# Reading a Nanobody Interface, One Substitution at a Time

The target is the very short patch repair endonuclease of *Acidovorax carolinensis*, or possibly one domain of it. Enzymes of this family nick DNA beside T:G mismatches so that they can be repaired.

Target sequence: MADVVSVAVRSAMMAGIKGKNTKLEMLVRKALFAEGYRFRLHRKDLPGSPDIVLPRRKVAIFVHGCFWHAHQGCRLAKLPATRPDFWREKLGRNAARDEAAVSALSLQGWRVLVIWECYLRQQRGLPEIAAAVSNWIAQGMNVGQLVAASAAHPA

The binder is a nanobody, a single antibody domain that reaches its target through three loops, CDR1 to CDR3.

Starting binder sequence: DVQLVESGGGLVQPGGSLRLSCAASGDTSSLNIMGWYRQAPGKQRELVATIGLLGRRKYADSVKGRFTISRDNAKNTVYLQMNSLRPEDTAVYYCNARFFAGGELTPGYWGQGTLVTVSS

Predicted complex (target, then binder):
Amino acid sequence: MADVVSVAVRSAMMAGIKGKNTKLEMLVRKALFAEGYRFRLHRKDLPGSPDIVLPRRKVAIFVHGCFWHAHQGCRLAKLPATRPDFWREKLGRNAARDEAAVSALSLQGWRVLVIWECYLRQQRGLPEIAAAVSNWIAQGMNVGQLVAASAAHPA
Amino acid sequence: DVQLVESGGGLVQPGGSLRLSCAASGDTSSLNIMGWYRQAPGKQRELVATIGLLGRRKYADSVKGRFTISRDNAKNTVYLQMNSLRPEDTAVYYCNARFFAGGELTPGYWGQGTLVTVSS
Repeated sequence: MADVVSVAVRSAMMAGIKGKNTKLEMLVRKALFAEGYRFRLHRKDLPGSPDIVLPRRKVAIFVHGCFWHAHQGCRLAKLPATRPDFWREKLGRNAARDEAAVSALSLQGWRVLVIWECYLRQQRGLPEIAAAVSNWIAQGMNVGQLVAASAAHPA
Repeated sequence: DVQLVESGGGLVQPGGSLRLSCAASGDTSSLNIMGWYRQAPGKQRELVATIGLLGRRKYADSVKGRFTISRDNAKNTVYLQMNSLRPEDTAVYYCNARFFAGGELTPGYWGQGTLVTVSS
């Protein structure tokens, strides 16, 4: 029993250097669990190693920190004042990998939902997050995003 | 099959603006990346801008800050807002829409092109 989460925990710890992604992922997992979803974590056999997978519904979920994943047009993704070209290139490579993973998952028949940090920060609690995911699943779209609802941040 | 129909081209003075539209129709459920390329006489077709399924935009250096690509996924339409136009922007502009087949990104579908002329 004591080592049930050791692989997933080690992967999250190695990713923790990159900021708040572990906490954001935990919020989404708690919301889904409260709604009775059955899910698997960090499917490394899938393109991009989605953070959360709903196998029965063939849905892959990514929980993205806005800075690390270079969320275009988002104030949470502003480049540091120092070495902006270095950060632009480094974060640009991350964004390119994200797009490639979504495309590869779509070709394998997966539906893909990206949940952004800016969206999660606007939610008051787990029920709103769970409702947004459930609504997206019900709509039948192949690719979607949950982003902040502020018109003050369009690119 | 997918059909791409461009519109919005024309003659404009330097410093002017145009907005190109490209509507995709047919079996559009597999489309991933949409974009604009241009070809001036005697030159190779070059990338202008692309936009992915997640809304990530990419621009040629020559148009950054002047051109804006956007996408309406519900209408399967991509737009190119062209501001501060220069004579060197004169070209036939082609819409492109790509999808993956066999794990590789296809050359995709192309429109017939719309002419943009920037001249005094």

Both chains are numbered sequentially from their first residue, so the numbers do not follow an antibody scheme. All structures here were modelled, and whether a candidate gained, lost or kept binding was also judged by computation, not at the bench.

The site on the target combines helix residues (including D98, E99, V102, S103 and L107), strand residues (V114, W116, V143, Q145) and loop residues (H69 to Q72, P154, A155). It therefore offers greasy patches, exposed backbone and acidic groups. In the starting binder, CDR2 did most of the work. L54 packed against target V102, V114 and Q145, while R56 hydrogen-bonded through its side chain to the backbone of target A70. From CDR3, F100 packed against target S103 and L107.

Each candidate below was compared with the reference, meaning the best design up to that point.

## 1. G52R, L53I and R56I

This candidate combined G52->R, L53->I and R56->I in CDR2. G52 only grazed target E99. L53 packed on target V143 and used its backbone to hydrogen-bond E99. R56 bonded the backbone of A70 and packed on A95.

Per the modelling, the trio appeared to be neutral, and the reference stayed in place. R52 now packed on E99, I53 kept V143 but moved its backbone bond to Q145, and I56 packed on A95 and E99 without the bond to A70. Gains and losses may have offset each other.

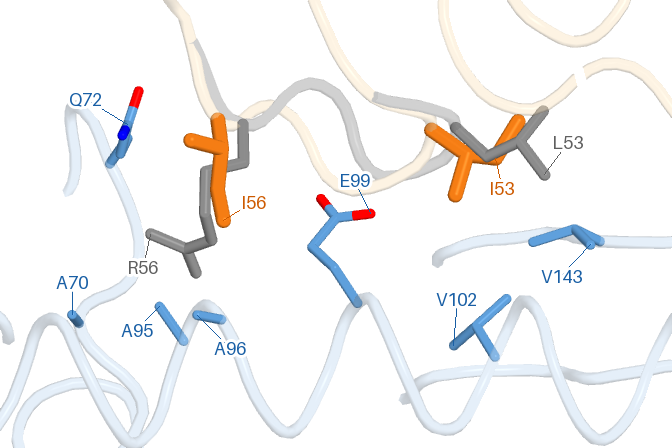
Close-up of R56->I and L53->I, with the old side chains gray, the new ones orange and target residues, including A70, A95, E99 and V143, blue. In every panel, a dashed line is a polar contact in that particular model; the discussion ignores those that don't recur across predictions.

## 2. S29K

S29->K changed a CDR1 residue that made only slight contact with target N142.

In comparison to the reference, the binder carrying K29 showed a predicted gain in affinity for the target, and it became the new reference. K29 lightly touched S106 as well as N142, and neighboring S30 now packed on L107. The longer side chain probably helped by extending the contact area, though such light touches explain the gain only in part.

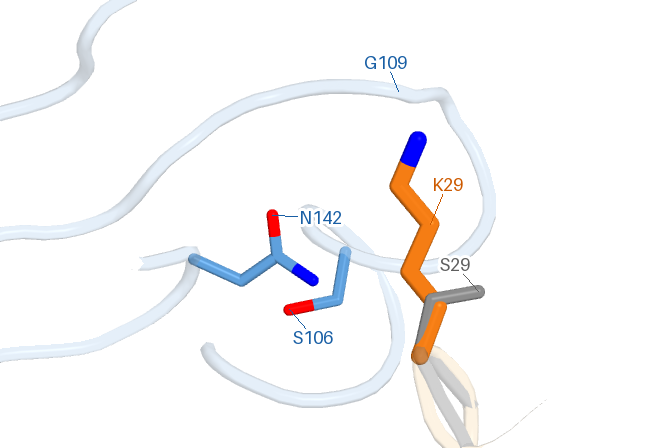
Close-up of S29->K, with the old binder laid onto the new pose, near target S106, G109 and N142.

## 3. K29M, G52I and L54M

Here K29->M, G52->I and L54->M were made together. K29 lightly touched target S106 and N142, and G52 grazed E99. L54 packed on E99, V102, V114 and Q145, with backbone hydrogen bonds to E99 and Q145.

In this variant, predicted recognition of the target was far poorer, so the reference was kept. The model gave no reliable placement for the new residues, so their contacts cannot be described. Nor can the loss be assigned to any one of the three.

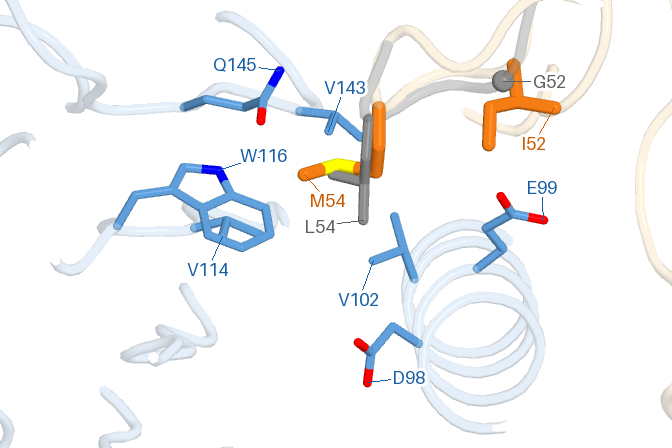
Close-up of L54->M and G52->I, with target residues including E99, V102, V114 and Q145.

## 4. G52H

G52->H put a ring where glycine had only brushed target E99.

The H52 variant behaved as a compromised binder in the predictions, and it was set aside. Its pose was too uncertain to read contacts from. Bulk alone is a doubtful explanation, since the still larger R52 was tolerated in the first candidate, alongside two other substitutions. The cause remains open.

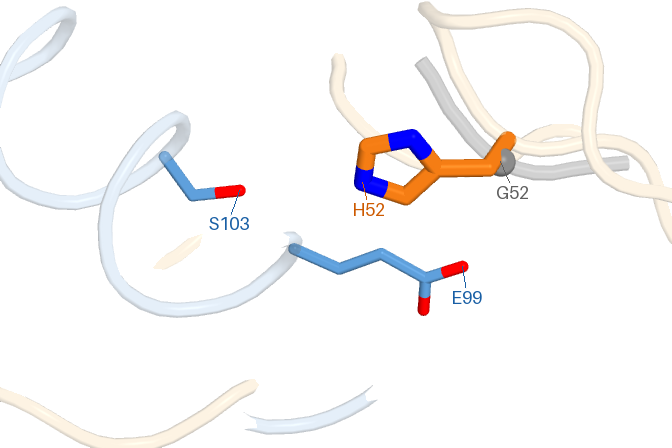
Close-up of G52->H, with target E99 and S103.

## 5. F99L

F99->L altered a CDR3 residue with no steady contact to the target.

With L99, the predicted association of the binder with the target seemed to hold at the same level, and the reference did not change. L99 made no steady contact either, although binder L53 now packed on target S103. A position this detached from the target probably has little to lose when one greasy side chain replaces another.

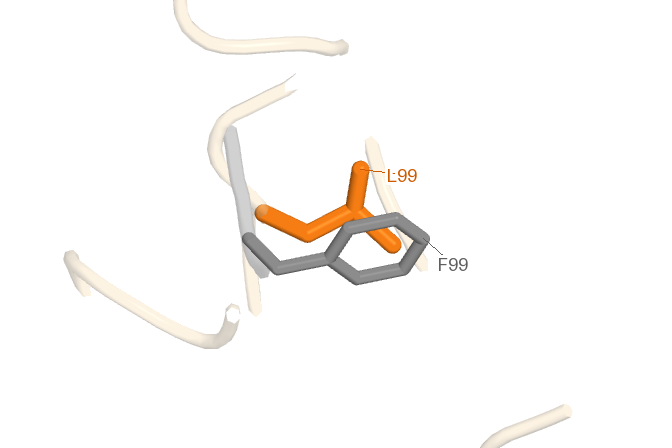
Close-up of F99->L, where no target residue is close enough to be drawn.

## 6. L53K, G55N and R56I

This candidate joined L53->K, G55->N and R56->I. L53 made a backbone hydrogen bond to target E99. G55 lightly touched Q72, E99 and Q145. R56 bonded the backbone of A70 and packed on A95.

Per the modelling, the trio appeared to compromise binding, and it was not carried forward. No dependable pose emerged for the altered residues. R56->I had also been present in the neutral first candidate, so it cannot simply be blamed here, and the three effects remain entangled.

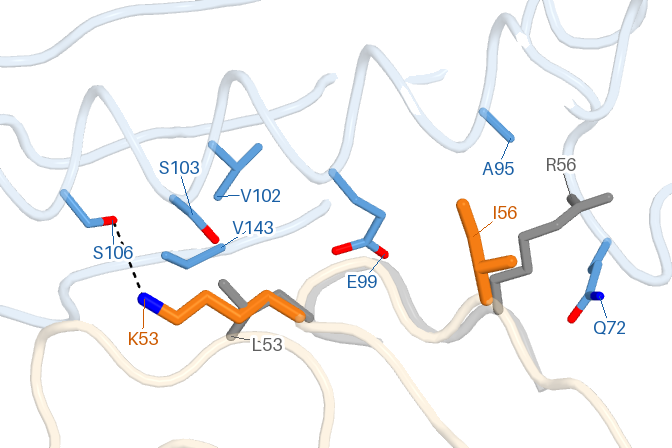
Close-up of L53->K and R56->I, with target residues including Q72, A95, E99 and V143.

## 7. R57T

R57->T replaced a long, charged side chain. R57 had met the target through its backbone, which hydrogen-bonded Q72.

In comparison to the reference, the binder carrying T57 showed no predicted change in affinity for the target, and the reference stood. T57 kept the backbone bond and added a side-chain hydrogen bond to Q72. The position probably tolerated the swap because its main contact never depended on arginine's side chain.

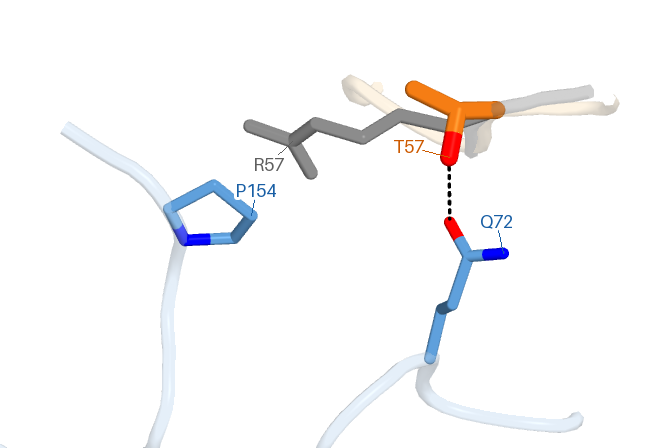
Close-up of R57->T, with target Q72 and P154.

## 8. L54W

L54->W was tested alone. L54 packed on target E99, V102, V114 and Q145, and its backbone bonded E99 and Q145.

In the W54 variant, predicted recognition of the target was far poorer, and the reference was retained. The new side chain could not be placed with confidence. Tryptophan is much larger than leucine, so it may not fit the space leucine filled.

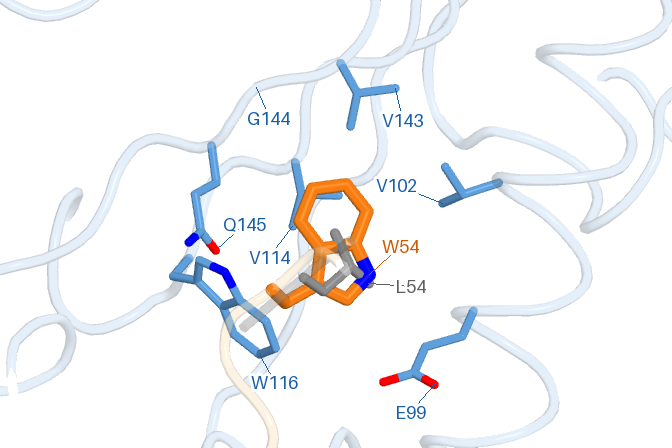
Close-up of L54->W, with target residues including V102, V114, W116 and Q145.

## 9. G52S, G55S and F99L

G52->S, G55->S and F99->L were combined. G52 grazed target E99, G55 lightly touched Q72, E99 and Q145, and F99 had no steady contact.

This variant behaved as an improved binder in the predictions and became the new reference. S52 hydrogen-bonded E99, S55 lightly touched Q72 and Q145, and L99 stayed clear of the target. R56 gained a bond to the backbone of H69 and packing on E99, and L53 packed on S103. In exchange, S30 lost L107, and N32 lost its contacts with E99 and S103. The new polar contact from S52 may have helped, but the trio was not separated.

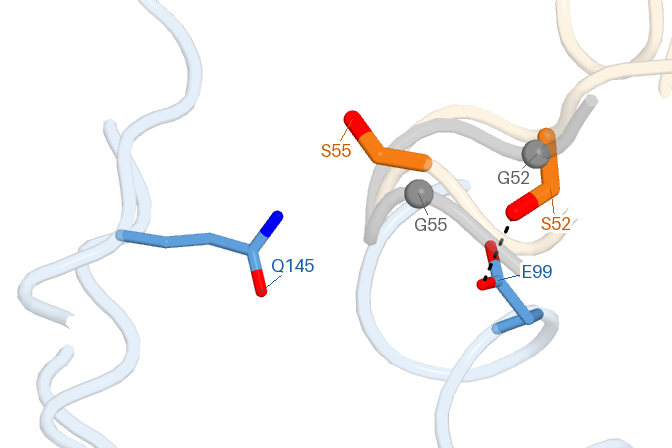
Close-up of G55->S and G52->S, with target E99 and Q145.

## 10. R56D

R56->D reversed a charge. R56 bonded the backbone of target H69 and A70, packed on A95 and E99, and formed a salt bridge with E99.

With D56, the predicted association of the binder with the target seemed to deteriorate badly, and the reference remained. The modelled pose was not trustworthy enough to list contacts. A negative side chain cannot form the salt bridge with E99 and would probably be repelled by it.

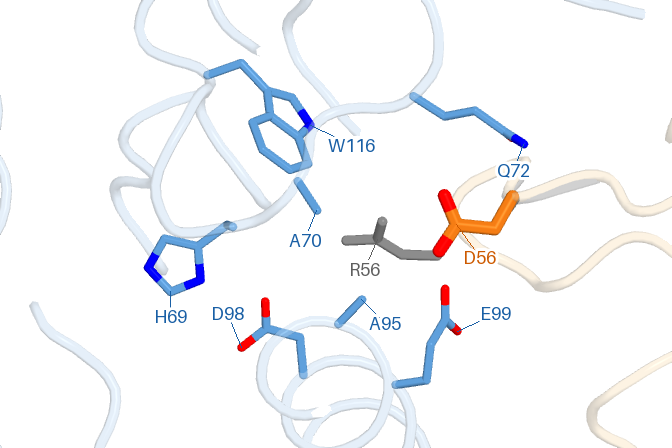
Close-up of R56->D, with the variant laid onto the earlier design's pose, near target residues including H69, A70, D98 and E99.

## 11. L54V, R57G and Y59F

L54->V, R57->G and Y59->F came together. L54 packed on target D98, E99, V102 and Q145, with backbone bonds to E99 and Q145. R57 had its backbone bond to Q72, and Y59 had no steady contact.

Per the modelling, this trio appeared to compromise binding severely, and it was dropped. The interface could not be resolved with confidence. Valine's smaller side chain may have filled less space than leucine's, but this candidate cannot separate that from the other two changes.

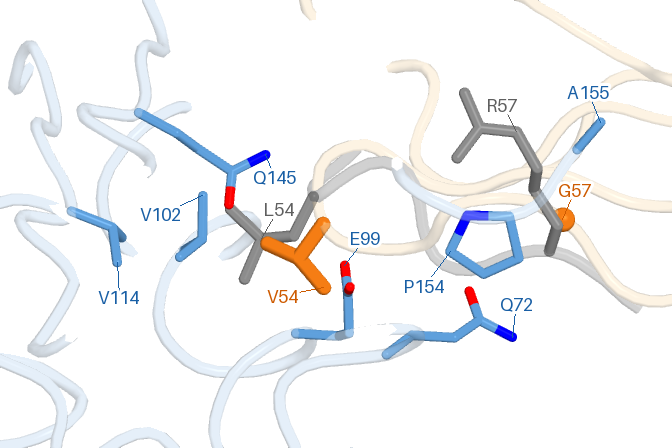
Close-up of L54->V and R57->G, with the variant laid onto the earlier design's pose, near target residues including Q72, V102, V114 and Q145.

## 12. Y59D

Y59->D exchanged an aromatic residue for an acidic one at a position without steady target contact.

In comparison to the reference, the binder carrying D59 showed no predicted change in affinity for the target, so the reference was unchanged. D59 made no steady contact either, which probably explains why so marked a chemical change mattered so little.

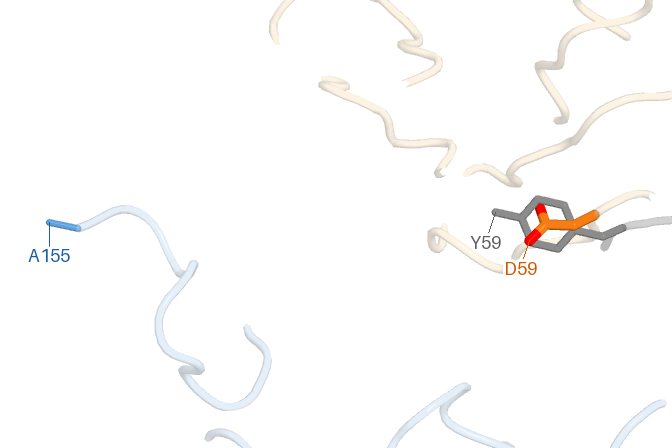
Close-up of Y59->D, with target A155.

## 13. L54F

L54->F replaced the leucine that packed on target D98, E99, V102 and Q145 and bonded E99 and Q145 through its backbone.

In the F54 variant, predicted recognition of the target was far poorer, and L54 was kept. No firm pose was available for F54. As with W54, a bulkier aromatic ring may not suit the space that leucine occupied.

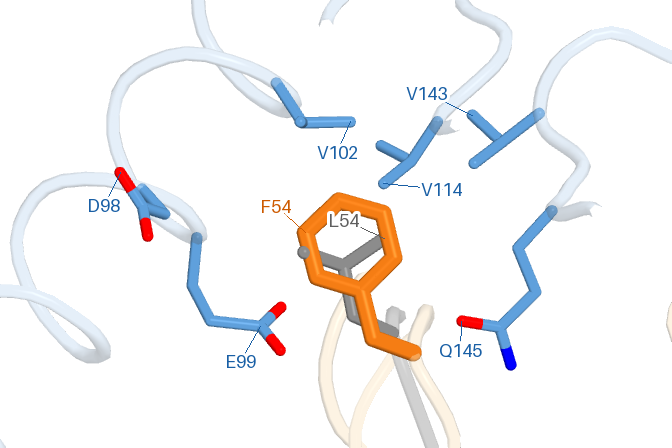
Close-up of L54->F, with target residues including D98, V102, V114 and Q145.

## 14. S30I, R56W and Y59E

S30->I, R56->W and Y59->E were introduced together. S30 brushed target L107. R56 bonded the backbone of H69 and A70, packed on A95 and E99, and bridged to E99. Y59 had no steady contact.

This variant behaved as a compromised binder in the predictions, and the reference held its place. I30 packed on L107, W56 packed on A70, Q72 and A95, and E59 touched nothing steadily. S52 gained packing on E99, while L53 lost S103. Tryptophan cannot replace arginine's charge, a likely cost, though the trio leaves its share uncertain.

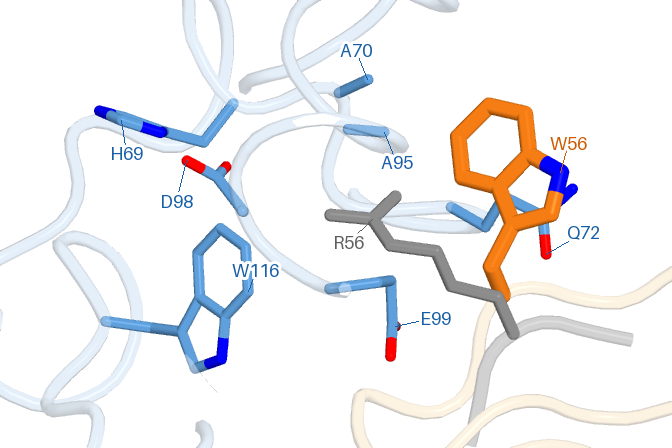
Close-up of R56->W, with target residues including H69, A70, Q72, A95 and E99.

## 15. K29Y, S52G and Y59F

This candidate carried K29->Y, S52->G and Y59->F. K29 lightly touched target S106, L107 and N142, S52 hydrogen-bonded E99, and Y59 had no steady contact.

With these substitutions, the predicted association of the binder with the target seemed to deteriorate, and they were not adopted. Y29 lost N142, G52 only grazed E99, and F59 lightly touched A155. L53 gained a backbone bond to E99 and packing on V102, and L54 gained V114, but R56 lost its packing and salt bridge with E99. Weaker polar and charged contact with E99 may explain the drop, without showing which substitution caused it.

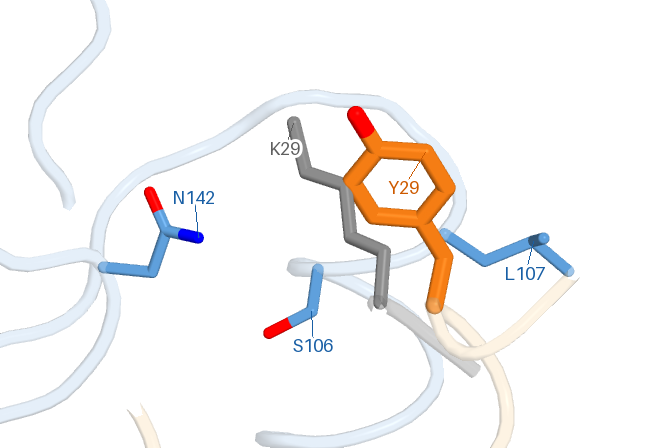
Close-up of K29->Y, with target S106, L107 and N142.

## 16. S30G

S30->G removed a small polar side chain that brushed target L107.

Per the modelling, G30 appeared to boost binding, and this candidate became the new reference. G30 lightly touched S103 and L107. Nearby, K29 packed on L107, and N32 gained hydrogen bonds to both the backbone and side chain of E99, while L53 lost S103. The smaller residue may have let its neighbors settle more closely.

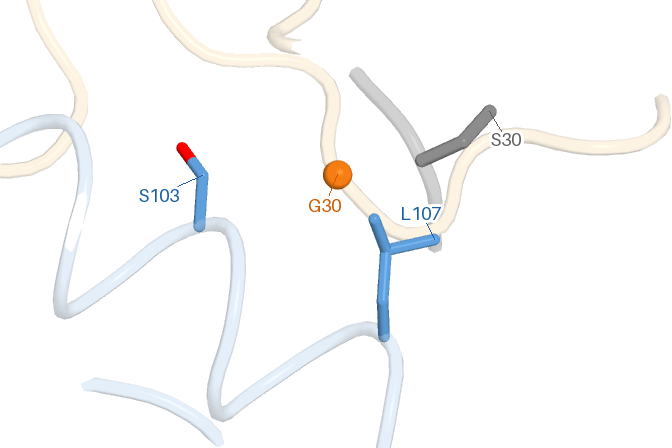
Close-up of S30->G, with target S103 and L107.

## 17. L54T

L54->T made this position smaller and more polar. L54 packed on target D98, E99, V102 and Q145, with backbone bonds to E99 and Q145.

In comparison to the reference, the binder carrying T54 showed a large predicted loss of affinity for the target, and the reference stayed. T54 hydrogen-bonded E99 through its side chain, but kept packing only on E99 and V102 and a backbone bond only to Q145. The new polar contact probably did not repay the lost greasy packing.

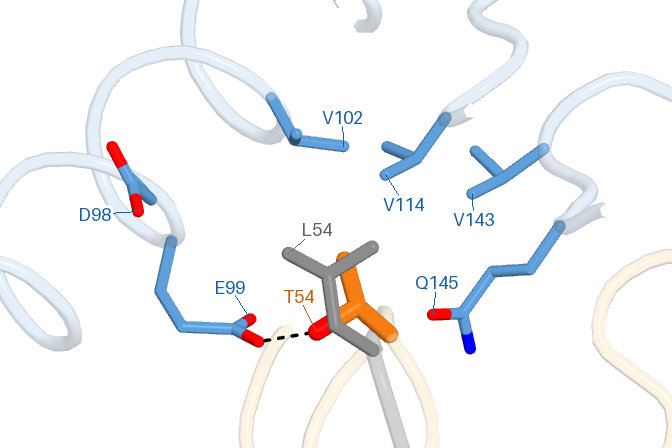
Close-up of L54->T, with target residues including D98, E99, V102 and Q145.

## 18. R56L

R56->L tested a greasy side chain in place of the arginine that bonded the backbone of target H69 and A70, packed on A95 and E99, and bridged to E99.

In the L56 variant, predicted recognition of the target was poorer, and R56 was retained. L56 packed only on Q72. S55 gained a hydrogen bond to Q145, but K29 lost its packing on L107. Leucine has neither the charge nor the hydrogen-bonding groups of arginine, which probably accounts for much of the loss.

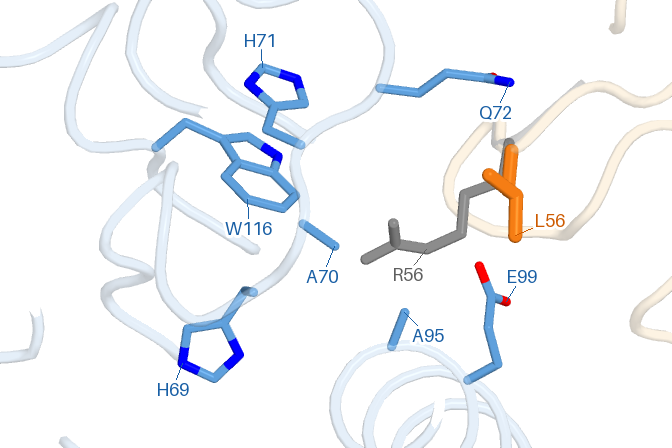
Close-up of R56->L, with target residues including H69, A70, Q72, A95 and E99.

## The final design

The best design overall was the candidate that introduced G30. It differs from the start by S29->K, S30->G, G52->S, G55->S and F99->L, and its predicted binding is far better than the start's. Confidence in its modelled interface is moderate.

Final binder sequence: DVQLVESGGGLVQPGGSLRLSCAASGDTKGLNIMGWYRQAPGKQRELVATISLLSRRKYADSVKGRFTISRDNAKNTVYLQMNSLRPEDTAVYYCNARLFAGGELTPGYWGQGTLVTVSS

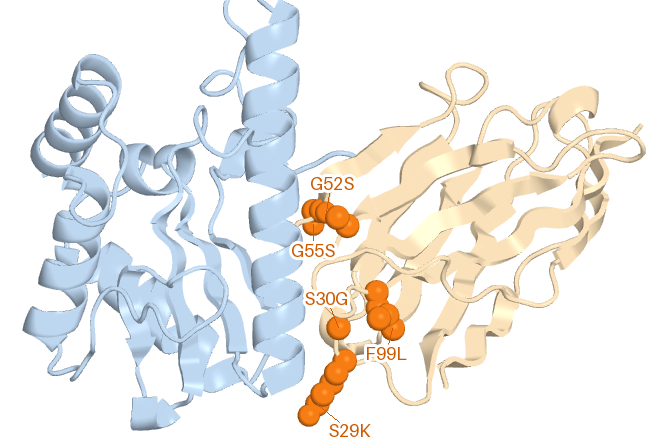
The whole final complex, with the target pale blue, the binder pale orange and the side chains that differ from the start shown as orange spheres.

## What this target wants from a binder

The predictions most clearly favor leucine at position 54, where it packs among target D98, E99, V102 and Q145. Tryptophan, phenylalanine and threonine each cost a great deal when tried alone. Methionine and valine appeared only in failed combinations, so they are discouraged with less certainty.

Position 56 favors arginine, whose positive charge meets target E99 and whose side chain bonds the backbone of H69 and A70. Aspartate was much worse and leucine was worse. Isoleucine was tolerated in one early combination, so the preference is strong but not absolute.

At 52, a small polar residue looks suitable: serine reached E99 in a successful combination, whereas histidine alone did harm. In CDR1, lysine at 29 and glycine at 30 each helped when tested alone, and N32 gained bonds to E99 in the final design. F100 packs on E99, A100 and S103, but was never varied, so its importance is untested.

Position 57 works mainly through its backbone and accepted threonine. Positions 59 and 99 lie largely off the interface and each tolerated a single substitution, leaving room for changes made for other reasons.

Overall, the predictions favor a compact greasy anchor at 54, positive and polar groups facing E99, and small residues where CDR1 meets the helix. They advise against bulky rings or added polarity at 54, and against negative charge at 56.